User: The target is the DUF4327 domain-containing protein from Desertifilum, possibly just one domain of it: MSQQVIHPMVKLQRQVQSLVDSKAIKPNDSIWKIALLYGDDWPRWKQELLAYEFTMQDPVGDLLAVEAWDDE

The starting antibody Fv, numbered sequentially along each chain: VH: EVQLLESGGGLVQPGGSLRLSCAASGFTLKKYGMAWVRQAPGKGLEWVSLLRGTVDRPYYADSVKGRFTISRDNSKNTLFLQMNRLRVEDTAVYFCVRGRRRASPVFYLWGRGTLVTVSS VL: DIQMTQSPSTLSASVGDRVTMTCRASQTIDDLLAWYQQKPGKAPKLLIYQASILASGIPSRFSGSGSGTEFTLTISSLQPDDVATYYCQQAFDGYTFGLGTKVEIK

The two are predicted to dock like this:
């Protein structure tokens, strides 16, 4: 069964998971740490994370643990 | 109409327990971040606990960790706060609060509050 | 914990005055600051989030500014309906509130 649409937050999760897999960050690192790694792209990802009520000191693992993103 | 209605407050002795309930109507509670915020008489606001809509990992203020438990029953559209080993300093009005979807982490919709008095 | 310091604790002004109150964080909170209005016997109401974004249904005489550690709430022309206590709240690490600024009319 093919995927119809990739949610932007699923794309972010995959990127962040890749950073964890490569050991650039750890699951217990804060979301604020990925701001340093995303540079000019960070303002866009910050707004998405805030829209889903993440704080900057939440661990990256909380982001990776989300199983479904609801846009309603 | 969108509403939050708290219940379960009352008078309890130090060391006792209470369970607060917050019935949500007009929206699906699971979809939102939910929180408890308290206000001691004549004092300011203090956040107590939070559950996000995206992840069921609870957060607690240091003053209540290990004593309070936030939870929700999505089939009843109800948020709970189990309060154990209550202290006099837990005396406050407890507000049930809902976040705002597609916005920063803010306390947007507030209930009327329920009074908890911890006294001998 | 991030400490939030509000000043002044009480502010008296006349109807029509421009009033300004401040909120200072003990460390950077980026722009992750909200302002709430609370009238006696009522639940708080969200006014401003992300330092400067006006919440839906809030009059345009309210405005917010700042980032990092220093933030300001301004009421451009104080109205009787604005008599209340105003709280700031950071959402960078936890959800700490300031102690409030009580606004009164002379």
């Amino acid at each position: 069964m093919s995927q119809q649409v990739i949610h932007p937050m699923v794309k972010l999760q995959r990127q962040v998971q890749s950073l964890v897999d490569s050991k650039a960050i750890k699951p217990n690192d804060s979301i604020w740490k990925i701001a340093l790694l995303y540079g000019d792209d960070w303002p866009r990802w910050k707004q998405e994370l805030l829209a889903y009520e993440f704080t900057m000191q939440d661990p990256v693992g909380d982001l990776l643990a989300v199983e479904a993103w609801d846009d309603e | 109409e969108v509403q939050l209605l708290e219940s379960g407050g009352g008078l309890v002795q130090p060391g006792g327990s209470l369970r607060l309930s917050c019935a949500a109507s007009g929206f699906t509670l699971k979809k939102y971040g939910m929180a408890w915020v308290r206000q001691a008489p004549g004092k300011g606001l203090e956040w107590v606990s939070l559950l996000r809509g995206t992840v069921d990992r609870p957060y607690y203020a240091d003053s209540v960790k290990g004593r309070f438990t936030i939870s929700r029953d999505n089939s009843k559209n109800t948020l709970f706060l189990q309060m154990n080993r209550l202290r006099v300093e837990d005396t406050a009005v407890y507000f049930c609060v809902r976040g705002r979807r597609r916005a920063s982490p803010v306390f947007y919709l507030w209930g009327r509050g329920t009074l908890v008095t911890v006294s001998s | 914990d991030i400490q939030m310091t509000q000043s002044p604790s009480t502010l008296s002004a006349s109807v029509g005055d421009r009033v300004t109150m401040t909120c200072r964080a003990s460390q950077t909170i980026d722009d992750l600051l909200a302002w709430y209005q609370q009238k006696p016997g009522k639940a708080p109401k969200l006014l401003i989030y992300q330092a400067s974004i006006l919440a839906s249904g809030i009059p345009s005489r309210f405005s917010g500014s700042g980032s990092g550690t220093e933030f300001t709430l301004t009421i451009s022309s104080l109205q009787p309906d604005d008599v209340a206590t105003y709280y700031c709240q950071q959402a960078f690490d936890g959800y700490t509130f300031g102690l409030g600024t009580k606004v009164e009319i002379k």

Model: All structures and effects discussed here are a model's predictions, plausible but untested by experiment.

User: Round 1 is light Y95S, in CDR-L3, where the tyrosine packs on target T55. What is the predicted verdict?

Model: Detrimental. The model finds no convincing bound arrangement, probably because serine is too short to replace the ring against T55. The starting design remains the template, the best so far, on which each substitution is made.

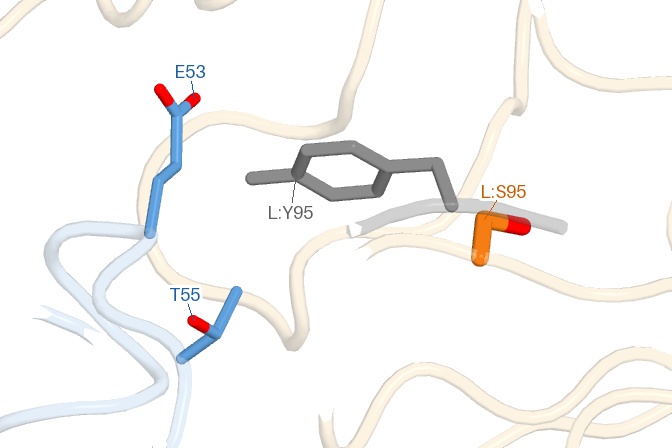
Light Y95S near target E53 and T55, with the old side chain gray, the new one orange and target residues blue. Here and below, any dashes link polar atoms that lie close in one sampled model; only those that persist from model to model count as bonds in the text.

User: Round 2 is heavy R52E + light D30Q. Heavy R52, in CDR-H2, packs on target E53 and F54, hydrogen-bonds to the E53 backbone and forms salt bridges with D58 and D62. Light D30, in CDR-L1, lies against target W32 and pairs with K46. Is the pair predicted to strengthen binding?

Model: No, predicted binding gets weaker, and the placement becomes uncertain. Glutamate would face like charges, while glutamine gives up a salt bridge. Either could be responsible, and neither is kept.

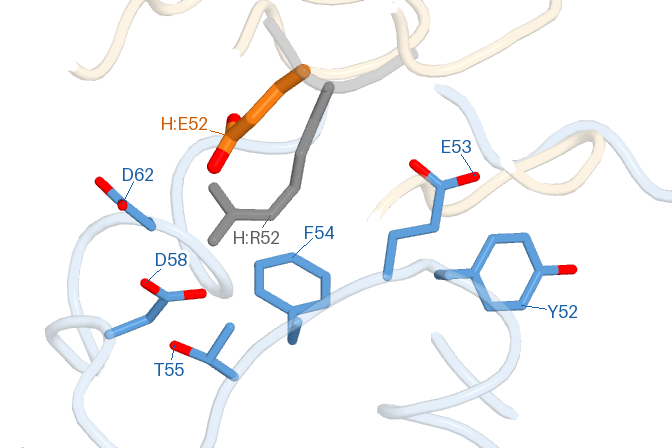
Heavy R52E, laid onto the earlier design's pose, with target Y52, E53, F54, T55, D58 and D62.

User: Round 3 is light L32V, in CDR-L1, where leucine rests on target L50. I need a binder at least as good as the template. Does this clear that bar?

Model: Yes, it is predicted to roughly match it, though the template stays. Valine still reaches L50, and light Y95 gains a hydrogen bond to the target E53 backbone. Heavy S104 and P105 leave target L50, and heavy R102 loses its salt bridge to target D71, so the changes may cancel.

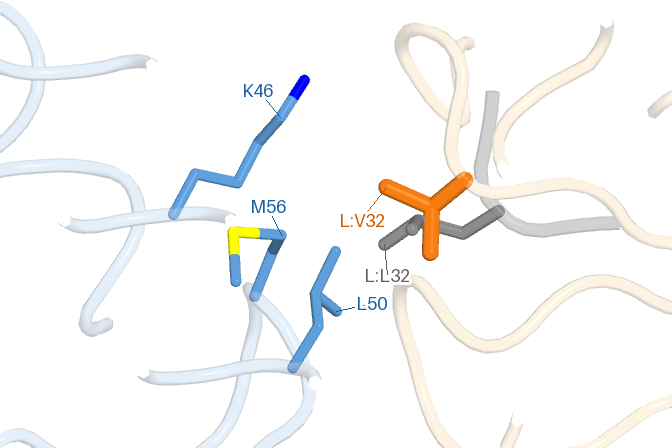
Light L32V with target K46, L50 and M56.

User: Round 4 is light F92W. This CDR-L3 phenylalanine packs on target W32, M56 and Q57, and makes backbone-to-backbone hydrogen bonds with the latter two. True or false: the substitution would favor binding.

Model: False; it is predicted to disfavor binding, with no reliable pose. The larger ring may fit this site less comfortably, so phenylalanine stays.

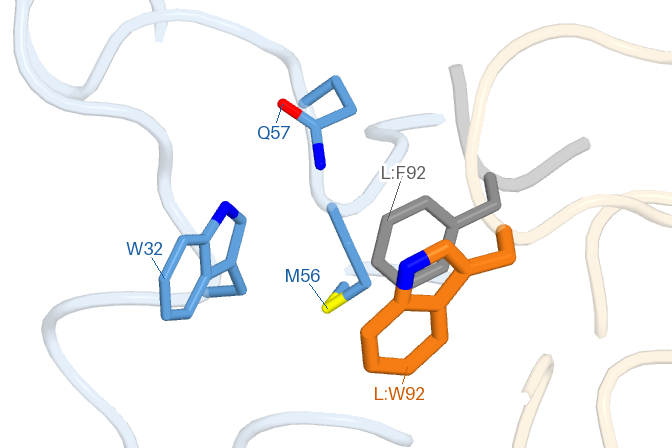
Light F92W with target W32, M56 and Q57.

User: Round 5 is heavy R101H, in CDR-H3. The arginine forms a salt bridge with target D70, packs on E72 and hydrogen-bonds to both backbones. Verdict?

Model: Detrimental in the model, which cannot settle on a complex. Histidine is shorter and mostly uncharged, so it probably cannot secure the target's acidic tail. Arginine stays.

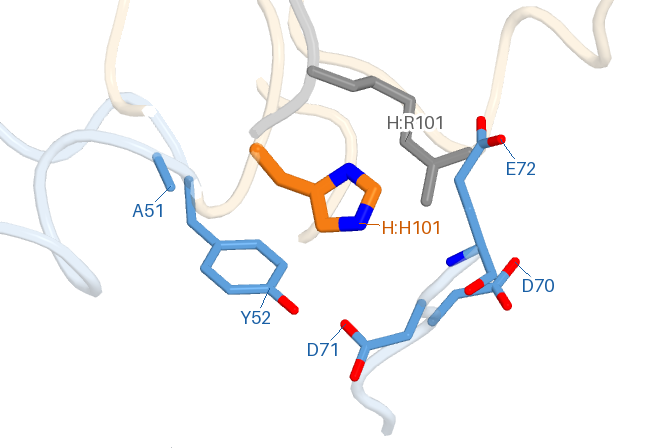
Heavy R101H with target A51, Y52, D70, D71 and E72.

User: Round 6 is heavy R52K, replacing the arginine that touches target E53, F54, D58 and D62. Does it strengthen the hold on the target?

Model: Yes, it is predicted to strengthen binding. Lysine keeps the E53, F54 and D58 contacts but drops D62. Heavy G53 gains a backbone hydrogen bond to target E53, while heavy K31 stops packing on target D70. The slimmer cation may let CDR-H2 settle closer while still answering the negative charge. This becomes the template.

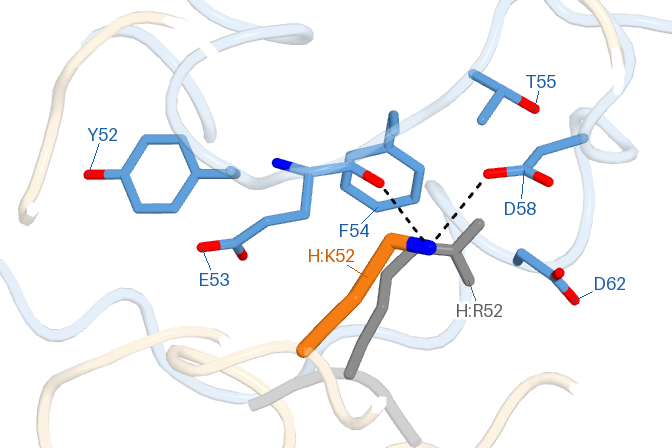
Heavy R52K with target Y52, E53, F54, T55, D58 and D62.

User: Round 7 is heavy R57K, in CDR-H2, where arginine packs on target D62 and forms a salt bridge with it. Is the variant at least as good as the template?

Model: Yes, predicted binding is about equal. The salt bridge survives, although the packing goes and heavy K52 loses touch with target F54. Either positive residue seems adequate here, and the template keeps arginine.

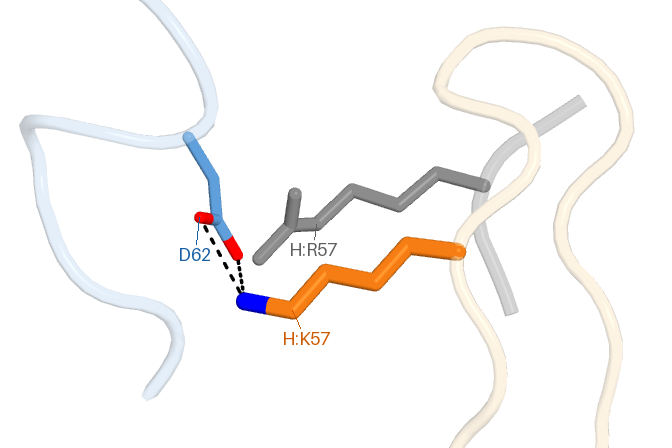
Heavy R57K with target D62.

User: Round 8 is heavy G53P, at the glycine whose backbone now hydrogen-bonds to target E53. True or false: this would favor binding.

Model: False; the model expects it to disfavor binding. Proline packs on E53, but the hydrogen bond disappears, probably because proline has no backbone NH. Heavy V55 shifts from target V66 to F54, and heavy R57 stops packing on target D62. The substitution is dropped.

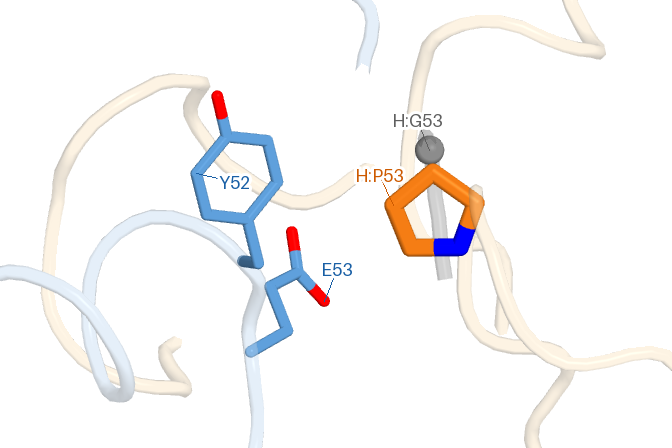
Heavy G53P with target Y52 and E53.

User: Round 9 is heavy P105N. In the current template, this CDR-H3 proline has no consistent contact with the target. Verdict?

Model: Predicted to be detrimental. Asparagine packs on target E53 and hydrogen-bonds to the F54 backbone. Heavy T54 also bonds to the target Y52 backbone, while heavy V55 leaves target V66. These contacts do not explain the decline; perhaps proline's rigidity supports the loop. Proline stays.

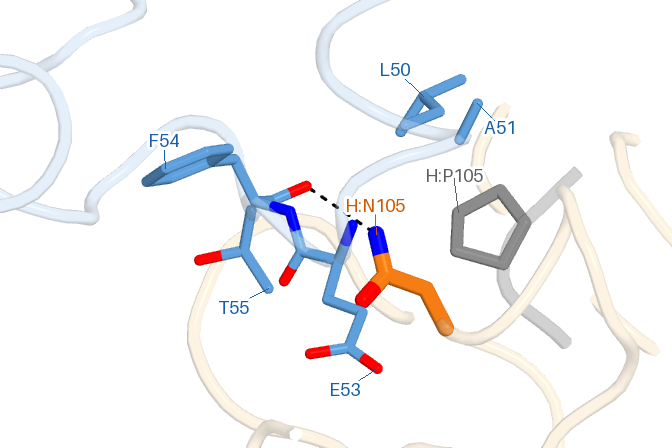
Heavy P105N with target L50, A51, E53, F54 and T55.

User: Round 10 returns to light L32V, now with the leucine touching both target L50 and M56. Does it strengthen binding?

Model: No, this time predicted binding gets weaker. Valine reaches only L50. Shortening the side chain likely costs more now that leucine has M56 to lose, so leucine stays.

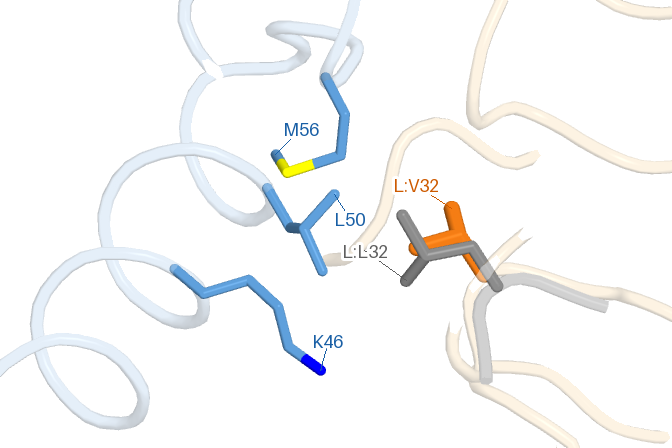
Light L32V with target K46, L50 and M56.

User: Round 11 is heavy R57A + light F92Y. The arginine pairs with target D62, and the phenylalanine sits against target W32, M56 and Q57. Does this at least equal the template?

Model: No, it is predicted to fall far short, without a credible docked structure. Alanine removes a salt bridge, and tyrosine adds a hydroxyl to a largely nonpolar contact. Their effects cannot be separated, and both are discarded.

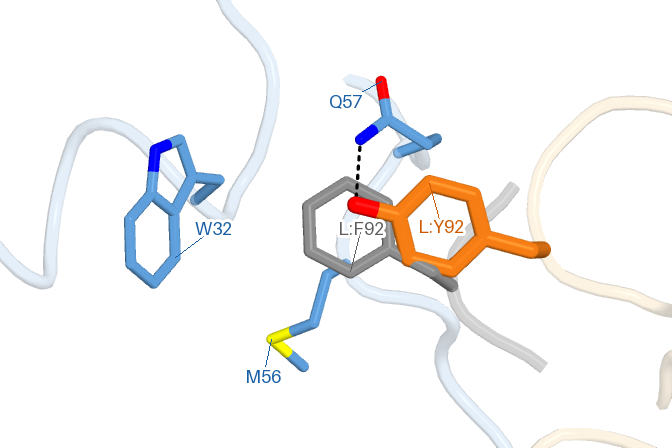
Light F92Y with target W32, M56 and Q57.

User: Round 12 is heavy G33M, in CDR-H1, where the glycine backbone hydrogen-bonds to target E53. True or false: this would favor binding.

Model: True, according to the prediction. Methionine packs on E53, plausibly filling space that glycine leaves empty, though the hydrogen bond is not seen. Heavy V55 moves from target V66 to F54 and D62, while heavy K31 and K52 lose packing on target E72 and F54, respectively. This is the new template.

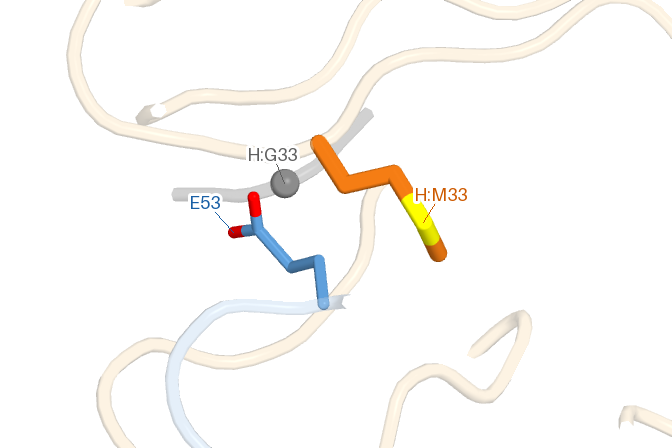
Heavy G33M with target E53.

User: Round 13 tries light F92W on this template, where phenylalanine still contacts target W32, M56 and Q57. Verdict?

Model: Detrimental again in the model. Tryptophan keeps those contacts, backbone bonds included, but light D30 comes off target W32. Heavy T54 trades packing on target V66 and W69 for a hydrogen bond to the Y52 backbone. The extra bulk may unsettle the wider fit, so it is not adopted.

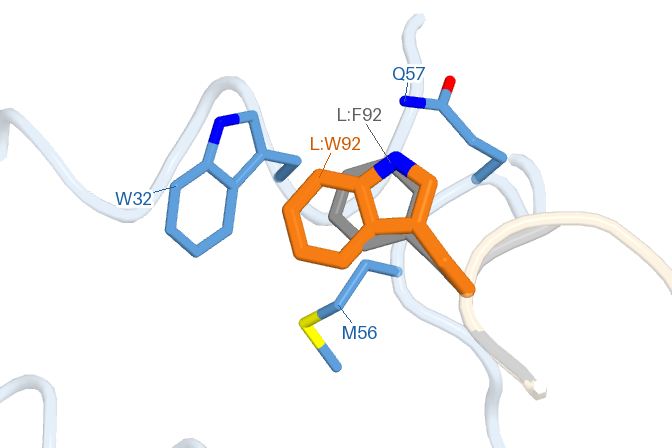
Light F92W with target W32, M56 and Q57.

User: Round 14 is heavy A103W + light F92H. The CDR-H3 alanine only grazes target L50 and A51, and the phenylalanine has the same partners as before. Does the pair strengthen binding?

Model: No, predicted binding gets much weaker, and no dependable pose emerges. Tryptophan may crowd the target helix, and histidine may be too polar beside W32 and M56. Neither can be singled out, and the template stands.

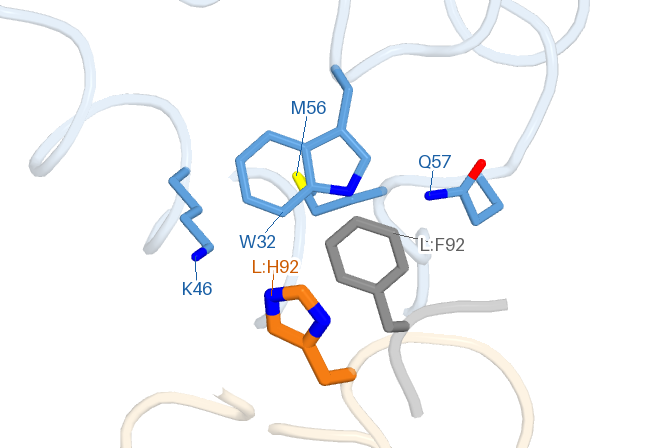
Light F92H with target W32, K46, M56 and Q57.

User: Round 15 is heavy G53S + light A91G. The glycine backbone bonds to target E53, and the CDR-L3 alanine brushes target T55 and M56. Is this at least as good as the template?

Model: Yes, and it is predicted to surpass it. Serine keeps the backbone bond and adds a side-chain hydrogen bond to E53, while light G91 only skims T55. Heavy T54 exchanges packing on target V66 for a bond to the Y52 backbone. The hydroxyl is a plausible contributor, but neither substitution is tested alone. Both enter the template.

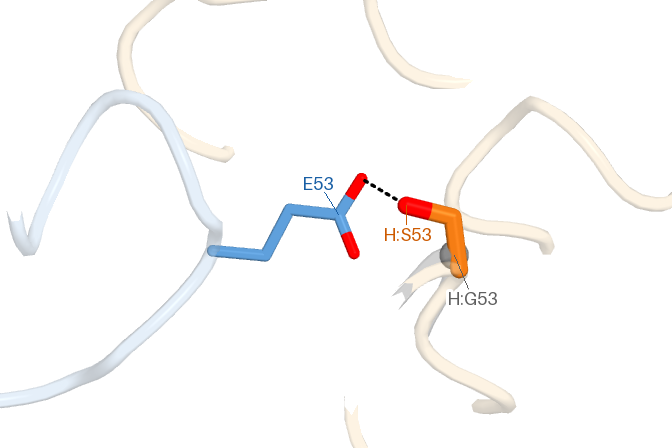
Heavy G53S with target E53.

User: Round 16 is light D93S, in CDR-L3, where aspartate packs on target Q57. True or false: this would favor binding.

Model: False; predicted binding is essentially unaffected. Serine also packs on Q57, suggesting the charge matters little. The template is unchanged.

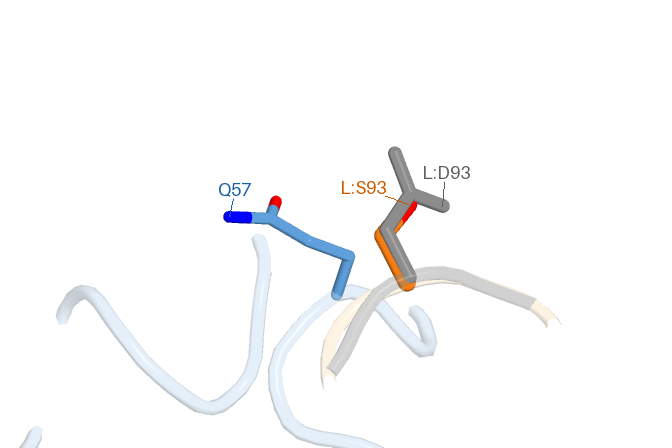
Light D93S with target Q57.

User: Which design is best overall?

Model: The round 15 design, carrying heavy G33M + R52K + G53S and light A91G, is predicted to bind far better than the start, with a confidently modelled interface.

Its sequence is: VH: EVQLLESGGGLVQPGGSLRLSCAASGFTLKKYMMAWVRQAPGKGLEWVSLLKSTVDRPYYADSVKGRFTISRDNSKNTLFLQMNRLRVEDTAVYFCVRGRRRASPVFYLWGRGTLVTVSS VL: DIQMTQSPSTLSASVGDRVTMTCRASQTIDDLLAWYQQKPGKAPKLLIYQASILASGIPSRFSGSGSGTEFTLTISSLQPDDVATYYCQQGFDGYTFGLGTKVEIK

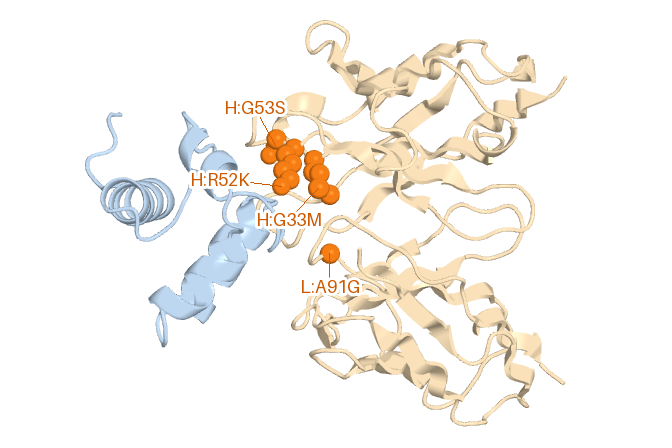
The final complex, with the target pale blue, the binder pale orange and side chains that differ from the start as orange spheres.

User: What does this target want from a binder?

Model: The predictions favor surrounding target E53 with packing and hydrogen bonds: methionine at heavy 33, whose backbone bond reappears in the final model, lysine at heavy 52, and serine at heavy 53, so far tried only with light G91. They also favor positive charges facing the target's acidic residues, with heavy K52 at D58, arginine or lysine at heavy 57 for D62, and heavy R101 at D70.

On the light chain, they favor phenylalanine at 92 against target W32, M56 and Q57, leucine at 32 against L50, and tyrosine at 95 against T55. Light D30 and D31 pair with target K46, though neither is tested alone, and light 93 tolerates serine.

The predictions argue against proline at heavy 53, histidine at heavy 101, asparagine at heavy 105, tryptophan at light 92, and shortening light 32 or 95. Less certainly, since the evidence comes from paired substitutions, they discourage losing the positive charge at heavy 52 or 57, adding bulk at heavy 103, or making light 92 more polar.